User: The target is cytochrome c oxidase assembly protein subunit 17: MGSSLTTPLNITDESKTSAKKKKICCVCLDTKKLRDECIVNLGEQKCKKYIDDHNQCLRNEGFDIK
The starting antibody Fv is: VH: QVQLQESGPGLVKPSETLSLTCTVSGGSISGIYQAWGWIRQPPGKGLEWIGSILHTGISFYNPSLKSRVTISVDTSKNQFSLKMNSMTAADTAVYYCARQELFEIGSGGSSTTVAFDYWGQGTLVTVSS VL: QSALTQPPSVSGAPGQRVAISCTGSSANIEDLENVHWYQQLPRTAPKLLIYGNSYRPSGVPDRFSGSQSGTSASLVITGLQPEDEADYFCQSFDISLSADVFGTGTKVTVL

In silico complex, binder last:
Amino acid sequence: MGSSLTTPLNITDESKTSAKKKKICCVCLDTKKLRDECIVNLGEQKCKKYIDDHNQCLRNEGFDIK
Amino acid sequence: QVQLQESGPGLVKPSETLSLTCTVSGGSISGIYQAWGWIRQPPGKGLEWIGSILHTGISFYNPSLKSRVTISVDTSKNQFSLKMNSMTAADTAVYYCARQELFEIGSGGSSTTVAFDYWGQGTLVTVSS
Amino acid sequence: QSALTQPPSVSGAPGQRVAISCTGSSANIEDLENVHWYQQLPRTAPKLLIYGNSYRPSGVPDRFSGSQSGTSASLVITGLQPEDEADYFCQSFDISLSADVFGTGTKVTVL
């Protein structure tokens, strides 16, 4: 539950084939919100956990995130 | 002008749960650029950060305490709270609530830092059989 | 657990200079404007004295100054006054722990 990950679970072939067309702006919205709220209030340095959580969600969605 | 006041029991039995509330007055807990923290100090010893919370509910915990600590916020009451499970004698301390404020620093405000600028007076919590 | 080390005590006569060290690591002091100092008078709550290594909040006298070099920070009190007798704690954010950490504390005694 927690952050709403929109990562496909590979339930169907159509779901799997469309996953790479998702835009970065439109996935991982729950982790993005948490990251953005943390950074606005505390600055980037204190928000490493939430930045890392969002980046991991993006990696799970197939984006190349360092 | 902002004032913080801790409230809760001063005596807790071993293995029970500590529950403390911090009431904020003279300002809103819902302000931007702020977080709300709990810090403790065993008698005659140093300060230990327990955790902090944003008015949005986003929380941060000391890794050494995270498994037994929950911090929550109630914006309608202008309060935030601490629950700490499984109390032992080692948890006897003065418990402070405090505001963390985001400060601009550097040339033209090019950088930021966060420090505890307002503290409550503290409440002694003793863990004893 | 302690993350920042301070001497247990320092002392000086009125009018003199004392310095308090705060030693940490690259994860919590080095290359960050991240060290804060708090004054705790006997039986009172801590009070913010210095933030961001060297900045003074309104109302803090300029005889209090802070600096940082490498993995260490320093609080200097010049023109030491009897009311400066207190405990002093440094504090920073440790990036590797994602945690606020306090120093071990230093008692300043005015002779």
Where do they meet?

Expert: At a largely helical site. Heavy-chain Leu54, Phe60, Leu102 and Val114 surround target Leu42, while heavy-chain Ile32 and Tyr33 cover target Val40. Light-chain Phe93 lies against target Gln45 and Lys46, and light-chain Asp100 forms a salt bridge with that lysine. Numbering is sequential along each chain.

Every structure here is modeled, and every binding verdict is a prediction from an interface score, not a measurement.

User: What happens with heavy-chain leucine 54 to alanine and leucine 102 to tyrosine?

Expert: This variant is predicted to weaken binding. Both leucines contact target Leu42 in the parent sequence. Alanine may leave a gap and tyrosine may crowd the site, but the variant has no reliable placement to show either.

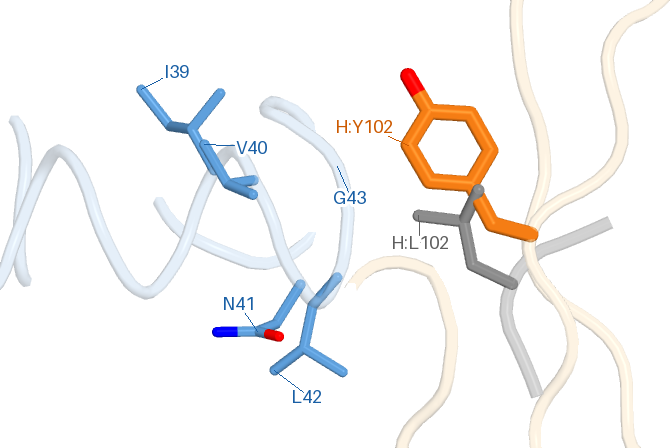
Heavy-chain leucine 102 to tyrosine near target Asn41 and Leu42, with the old side chain gray, the new one orange and target residues blue. Only one of the repeated predictions is pictured each time, with dashes for its possible hydrogen bonds; a bond that most other predictions lack is treated as absent in the text.

User: And light-chain phenylalanine 93 to tyrosine with serine 98 to methionine?

Expert: It is inferior by the score, so the parent sequence stays. Light-chain Phe93 originally meets target Gln45 and Lys46, while Ser98 has no consistent partner. The new arrangement is too uncertain to explain the loss.

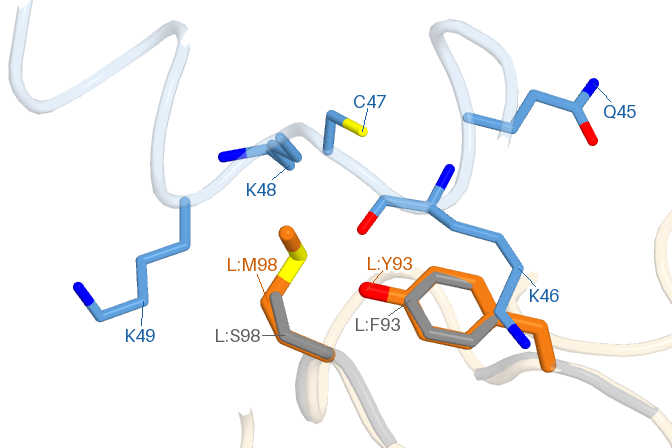
Light-chain phenylalanine 93 to tyrosine and serine 98 to methionine, overlaid on the parent's pose near target Gln45 and Lys46.

User: What about heavy-chain glutamine 100 to glutamate with light-chain phenylalanine 93 to tyrosine?

Expert: The pair is predicted to strengthen binding and enters the parent sequence. Heavy-chain Gln100 only grazes target Lys46, whereas the negatively charged glutamate forms a salt bridge with it. Light-chain Tyr93 keeps the ring's contacts, and heavy-chain Ala35 now meets target Leu42. Charge pairing plausibly helps, though neither mutation is tested alone.

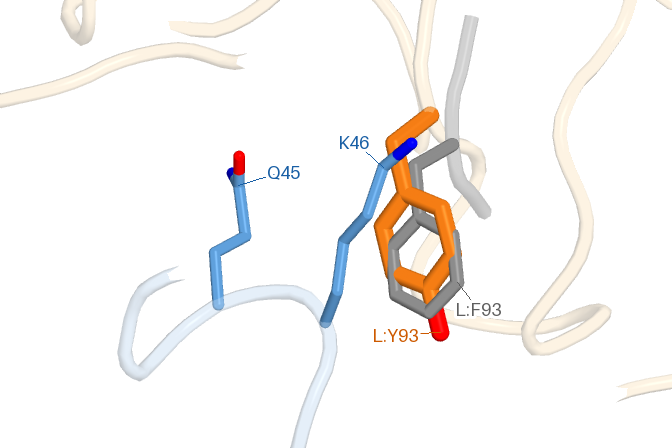
Light-chain phenylalanine 93 to tyrosine beside target Gln45 and Lys46.

User: How about heavy-chain leucine 54 to proline, leucine 102 to phenylalanine and threonine 112 to aspartate, plus light-chain aspartate 100 to glutamate?

Expert: This is predicted to weaken binding greatly, and no dependable complex emerges. The mutations may disturb both the leucines' packing against target Asn41 and Leu42 and the light-chain salt bridge to target Lys46.

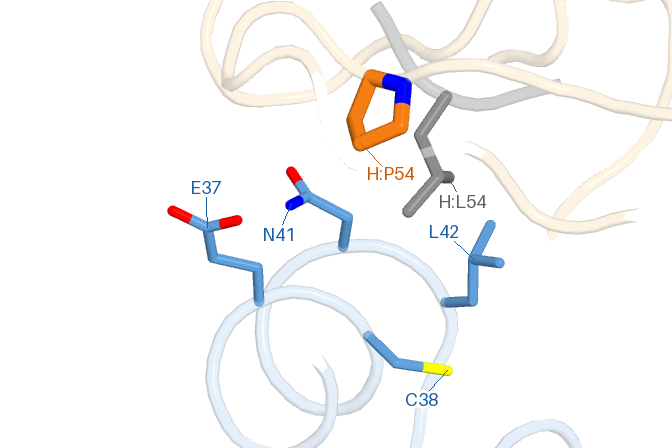
Heavy-chain leucine 54 to proline near target Asn41 and Leu42.

User: And light-chain tyrosine 93 to glutamine with aspartate 100 to glutamate?

Expert: That variant is far inferior by the score. Both original residues engage target Lys46. The new contacts are uncertain, but losing the ring and lengthening the acid could spoil that fit despite preserving the charge.

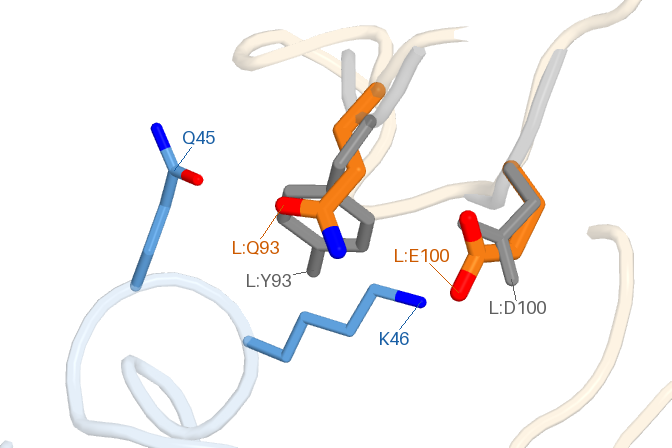
Light-chain tyrosine 93 to glutamine and aspartate 100 to glutamate, overlaid on the parent's pose beside target Gln45 and Lys46.

User: What do heavy-chain tyrosine 33 to asparagine and leucine 102 to proline do?

Expert: They are predicted to weaken binding sharply. The original side chains cover target Val40, Asn41 and Leu42. The variant cannot be placed reliably; proline, which restricts the backbone, may distort its loop.

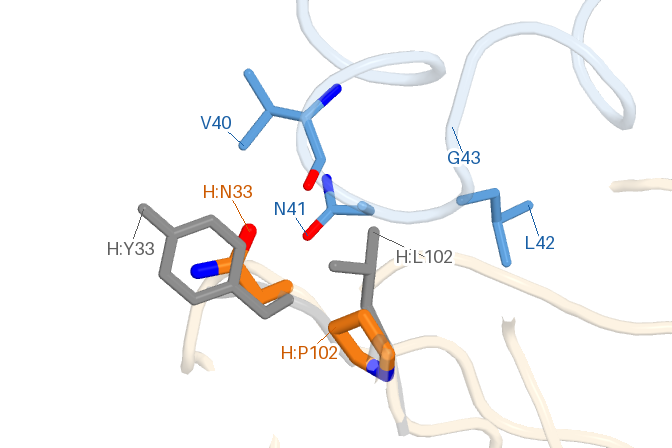
Heavy-chain tyrosine 33 to asparagine and leucine 102 to proline near target Val40, Asn41 and Leu42.

User: And heavy-chain isoleucine 32 to leucine with tyrosine 33 to valine?

Expert: By the score, it is far inferior, with no trustworthy geometry. Both original residues touch target Val40, and heavy-chain Tyr33 hydrogen-bonds through its backbone to target Asn41. Valine branches close to the backbone and might unsettle that bond.

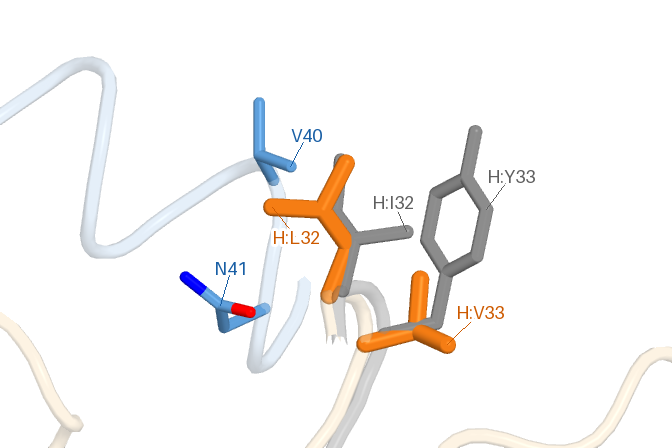
Heavy-chain isoleucine 32 to leucine and tyrosine 33 to valine beside target Val40 and Asn41.

User: What about heavy-chain isoleucine 32 to glycine, tyrosine 33 to glycine, leucine 54 to valine and leucine 102 to lysine?

Expert: Together they are predicted to weaken binding. Heavy-chain Gly33 keeps the backbone bond, Val54 and Lys102 preserve the leucines' contacts, and the lysine adds a hydrogen bond to target Val40's backbone. However, the glycines give up the packing against Val40, which may outweigh that gain.

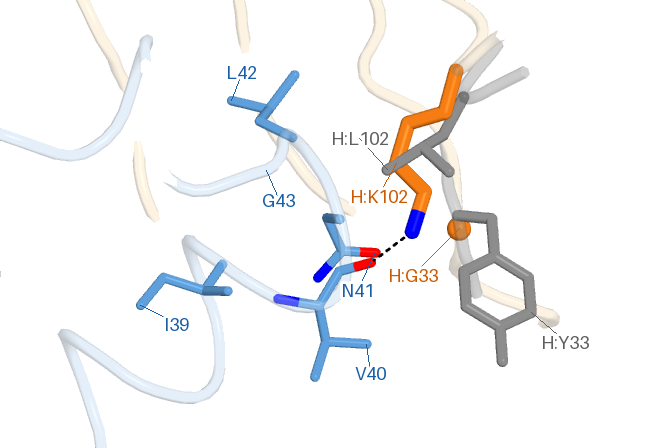
Heavy-chain leucine 102 to lysine and tyrosine 33 to glycine near target Val40, Asn41 and Leu42.

User: And heavy-chain isoleucine 32 to alanine and glutamate 100 to methionine, with light-chain leucine 32 to asparagine and tyrosine 93 to leucine?

Expert: Predicted binding is much weaker. The model is inconclusive about contacts, but methionine cannot maintain a salt bridge to target Lys46, and leucine lacks the ring that lies alongside that lysine.

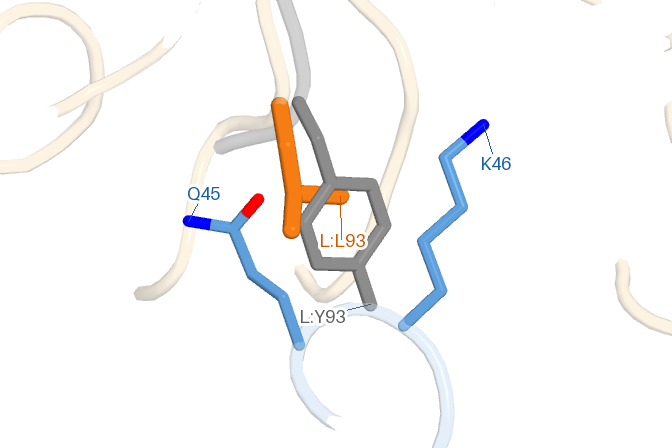
Light-chain tyrosine 93 to leucine, overlaid on the parent's pose beside target Gln45 and Lys46.

User: How do heavy-chain leucine 54 to isoleucine and glutamate 104 to serine fare?

Expert: This variant is superior by the score and becomes the parent sequence. Heavy-chain Ile54 meets target Asn41 and Leu42 just as leucine does, and heavy-chain position 104 has no persistent contact before or after. The contacts do not explain the gain.

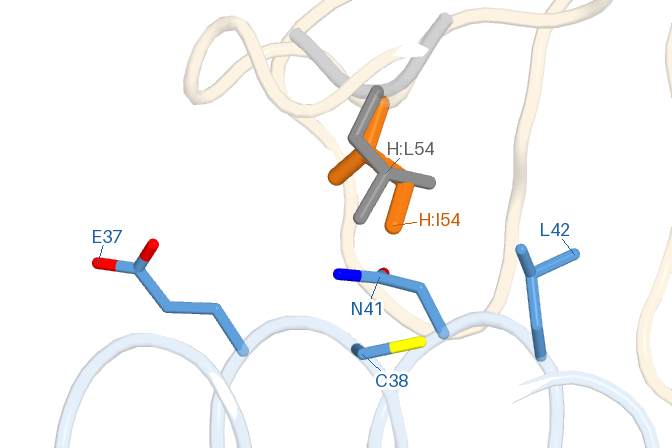
Heavy-chain leucine 54 to isoleucine near target Asn41 and Leu42.

User: And heavy-chain alanine 35 to proline with light-chain aspartate 100 to glycine?

Expert: They are predicted to weaken binding severely, leaving the docking unresolved. Glycine removes a charged partner of target Lys46, and proline may deform the backbone where alanine meets target Leu42.

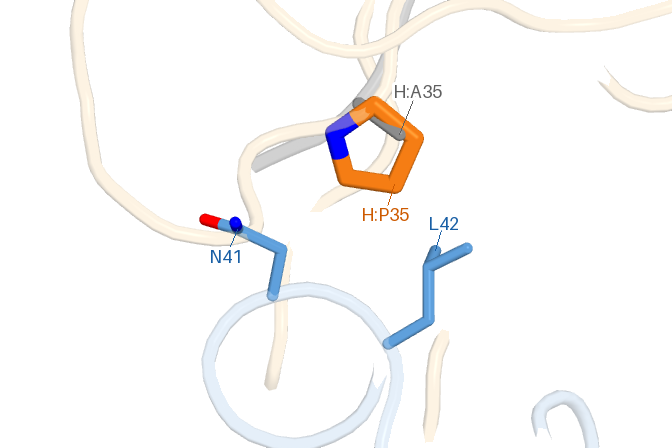
Heavy-chain alanine 35 to proline, overlaid on the parent's pose near target Asn41 and Leu42.

User: What about heavy-chain isoleucine 32 to leucine, tyrosine 33 to arginine and valine 114 to proline, plus light-chain glutamate 33 to glycine?

Expert: The combination is predicted to strengthen binding, and all four mutations carry forward. Heavy-chain Ile32 by now only skims target Asn41, whereas leucine rests against target Val40. Heavy-chain Arg33 loses tyrosine's Val40 contact but keeps the backbone bond. Proline, like valine, meets target Leu42 and Lys46, and light-chain position 33 still has no stable contact.

Heavy-chain Glu100 also gains packing against target Leu42, and heavy-chain Leu102 against target Asn41 and Gly43. This suggests a better-seated loop, without identifying which mutation is responsible.

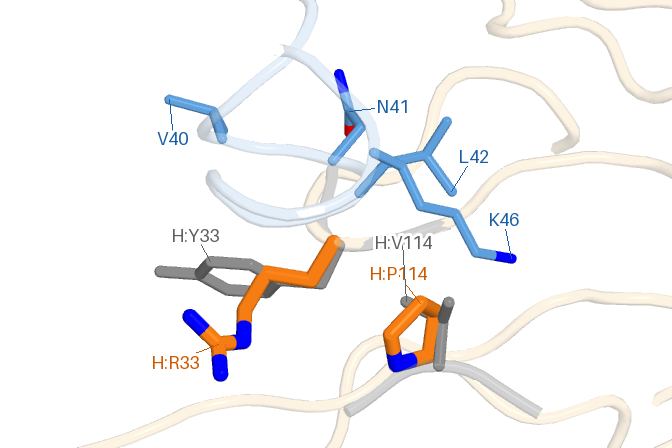
Heavy-chain valine 114 to proline and tyrosine 33 to arginine with target Val40, Asn41, Leu42 and Lys46.

User: And heavy-chain proline 114 to valine with light-chain tyrosine 93 to phenylalanine?

Expert: These reversions are inferior by the score. Valine keeps proline's contacts, but phenylalanine touches target Lys46 without reaching Gln45. Heavy-chain Gln34 loses a backbone bond to target Asn41, and heavy-chain Glu100 its packing against target Leu42, so the replaced pair may help position other residues.

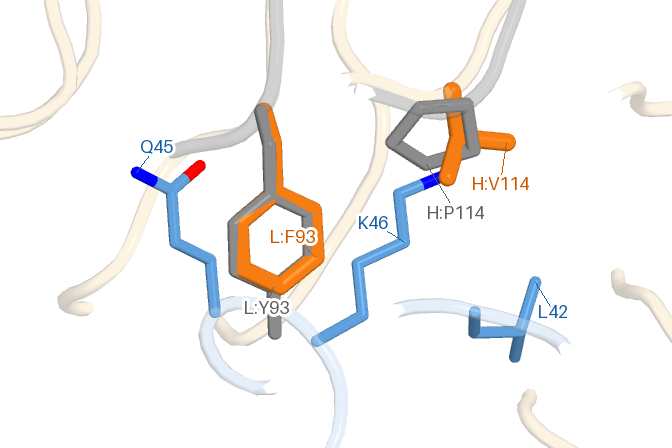
Heavy-chain proline 114 to valine and light-chain tyrosine 93 to phenylalanine near target Leu42, Gln45 and Lys46.

User: What follows from heavy-chain glutamine 34 to asparagine and glutamate 101 to lysine?

Expert: Predicted binding is about unchanged, and the parent sequence stays. The backbone bond from heavy-chain position 34 to target Asn41 fades to a marginal contact, suggesting it is dispensable. Heavy-chain position 101 has no regular target partner with either charge.

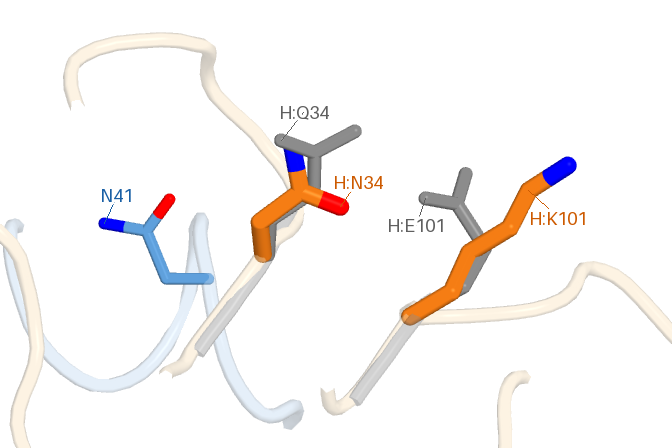
Heavy-chain glutamine 34 to asparagine and glutamate 101 to lysine with target Asn41.

User: And heavy-chain threonine 56 to asparagine with light-chain tyrosine 93 to asparagine?

Expert: The score rates it far inferior. Heavy-chain Asn56 keeps threonine's hydrogen bond to target Glu37 but not its packing, and light-chain Asn93 lets go of target Gln45 and Lys46. Other heavy-chain contacts with target Val40, Asn41 and Lys46 disappear too. A new bond from light-chain Ser98 to target Lys46's backbone apparently cannot compensate.

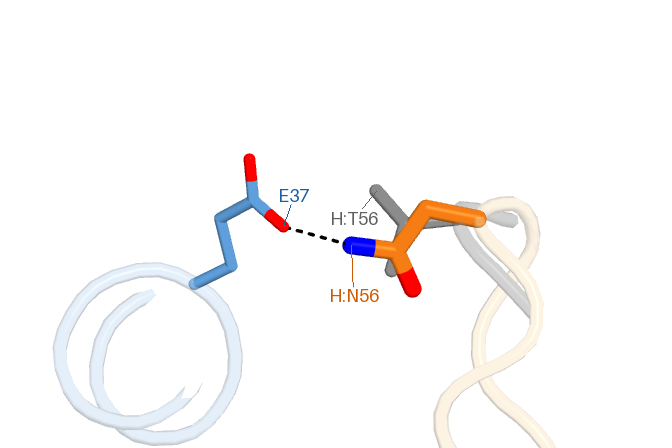
Heavy-chain threonine 56 to asparagine beside target Glu37.

User: How about heavy-chain arginine 33 to tyrosine with light-chain tyrosine 93 to glycine?

Expert: It is predicted to weaken binding greatly. Heavy-chain Tyr33 regains target Val40 and keeps its backbone bond, but light-chain Gly93 loses target Gln45 and Lys46. The missing light-chain ring seems the likelier cause, although the mutations come together.

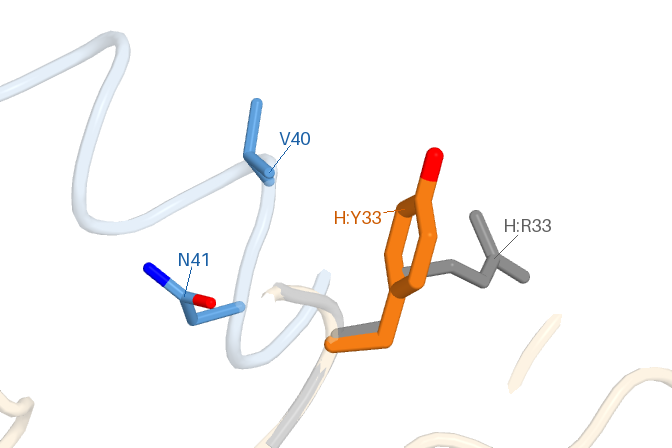
Heavy-chain arginine 33 to tyrosine beside target Val40 and Asn41.

User: And heavy-chain glutamine 34 to asparagine with light-chain leucine 32 to glycine?

Expert: It is comparable by the score and is not kept. Heavy-chain Asn34 retains the backbone bond to target Asn41 here. Light-chain Gly32 replaces leucine's faint contact with a backbone bond to target Gln45, perhaps offset by heavy-chain Pro114 losing target Leu42.

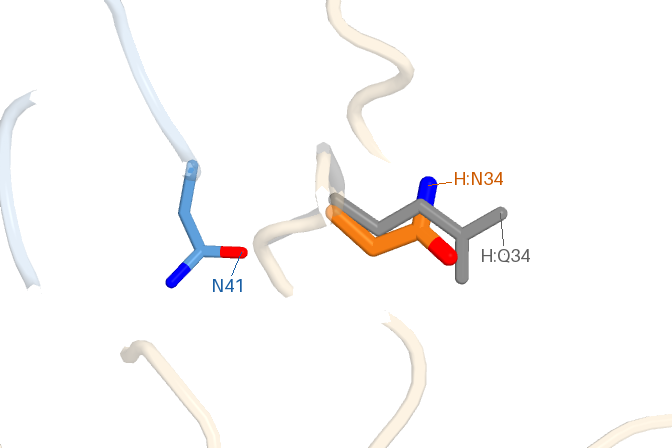
Heavy-chain glutamine 34 to asparagine beside target Asn41.

User: What about heavy-chain glutamine 34 to asparagine, leucine 102 to valine and threonine 112 to glycine, plus light-chain leucine 32 to arginine?

Expert: This variant is predicted to weaken binding. The shorter heavy-chain Val102 keeps target Leu42 but loses Asn41 and Gly43. Heavy-chain Asn34 lacks the backbone bond, and heavy-chain Glu100 loses target Leu42. The other mutated positions have little contact either way. Reduced coverage may outweigh heavy-chain Ile54's new contact with target Glu37.

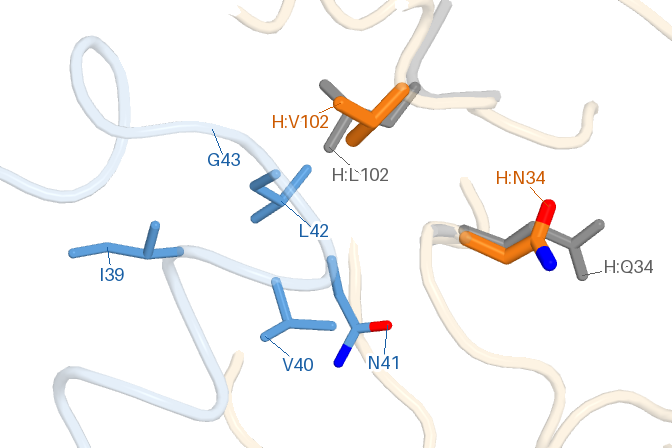
Heavy-chain leucine 102 to valine and glutamine 34 to asparagine near target Asn41, Leu42 and Gly43.

User: Which design is best overall, and what does this target want?

Expert: The best by the score is: VH: QVQLQESGPGLVKPSETLSLTCTVSGGSISGLRQAWGWIRQPPGKGLEWIGSIIHTGISFYNPSLKSRVTISVDTSKNQFSLKMNSMTAADTAVYYCAREELFSIGSGGSSTTPAFDYWGQGTLVTVSS VL: QSALTQPPSVSGAPGQRVAISCTGSSANIEDLGNVHWYQQLPRTAPKLLIYGNSYRPSGVPDRFSGSQSGTSASLVITGLQPEDEADYFCQSYDISLSADVFGTGTKVTVL

It carries heavy-chain Leu32, Arg33, Ile54, Glu100, Ser104 and Pro114, with light-chain Gly33 and Tyr93. It is far superior to the start by the score, and its interface is modeled with moderate confidence.

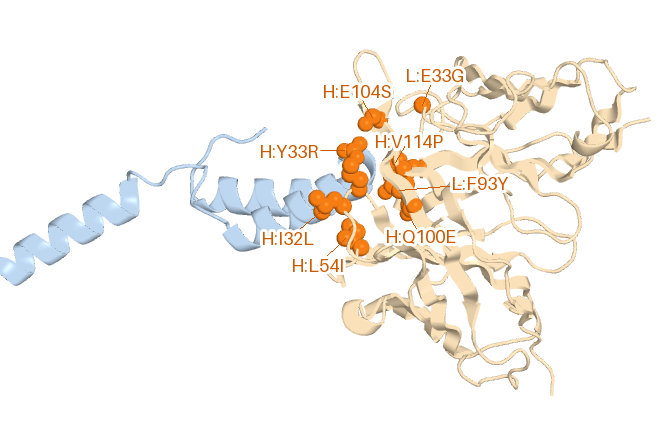
The whole final complex, with the target pale blue, the binder pale orange and side chains that differ from the start as orange spheres.

The predictions favor a hydrophobic enclosure for target Leu42, built from heavy-chain residues: small Ala35, aliphatic Ile54 and Leu102, aromatic Phe60 and compact Pro114. For target Lys46, they favor acids at position 100 of both chains, with the ring of light-chain Tyr93 spanning that lysine and target Gln45.

Around this core, heavy-chain Leu32 covers target Val40, and the backbone of heavy-chain positions 33 and 34 bonds to target Asn41. Heavy-chain Thr56 offers target Glu37 both packing and a hydrogen bond, while heavy-chain Ile58 covers target Leu34 and Tyr50.

Because mutations come in groups, individual preferences remain inferences. The predictions disfavor variants that remove either acid, replace light-chain Tyr93 with a nonaromatic residue, shrink heavy-chain positions 54 or 102, or put proline at heavy-chain positions 35, 54 or 102.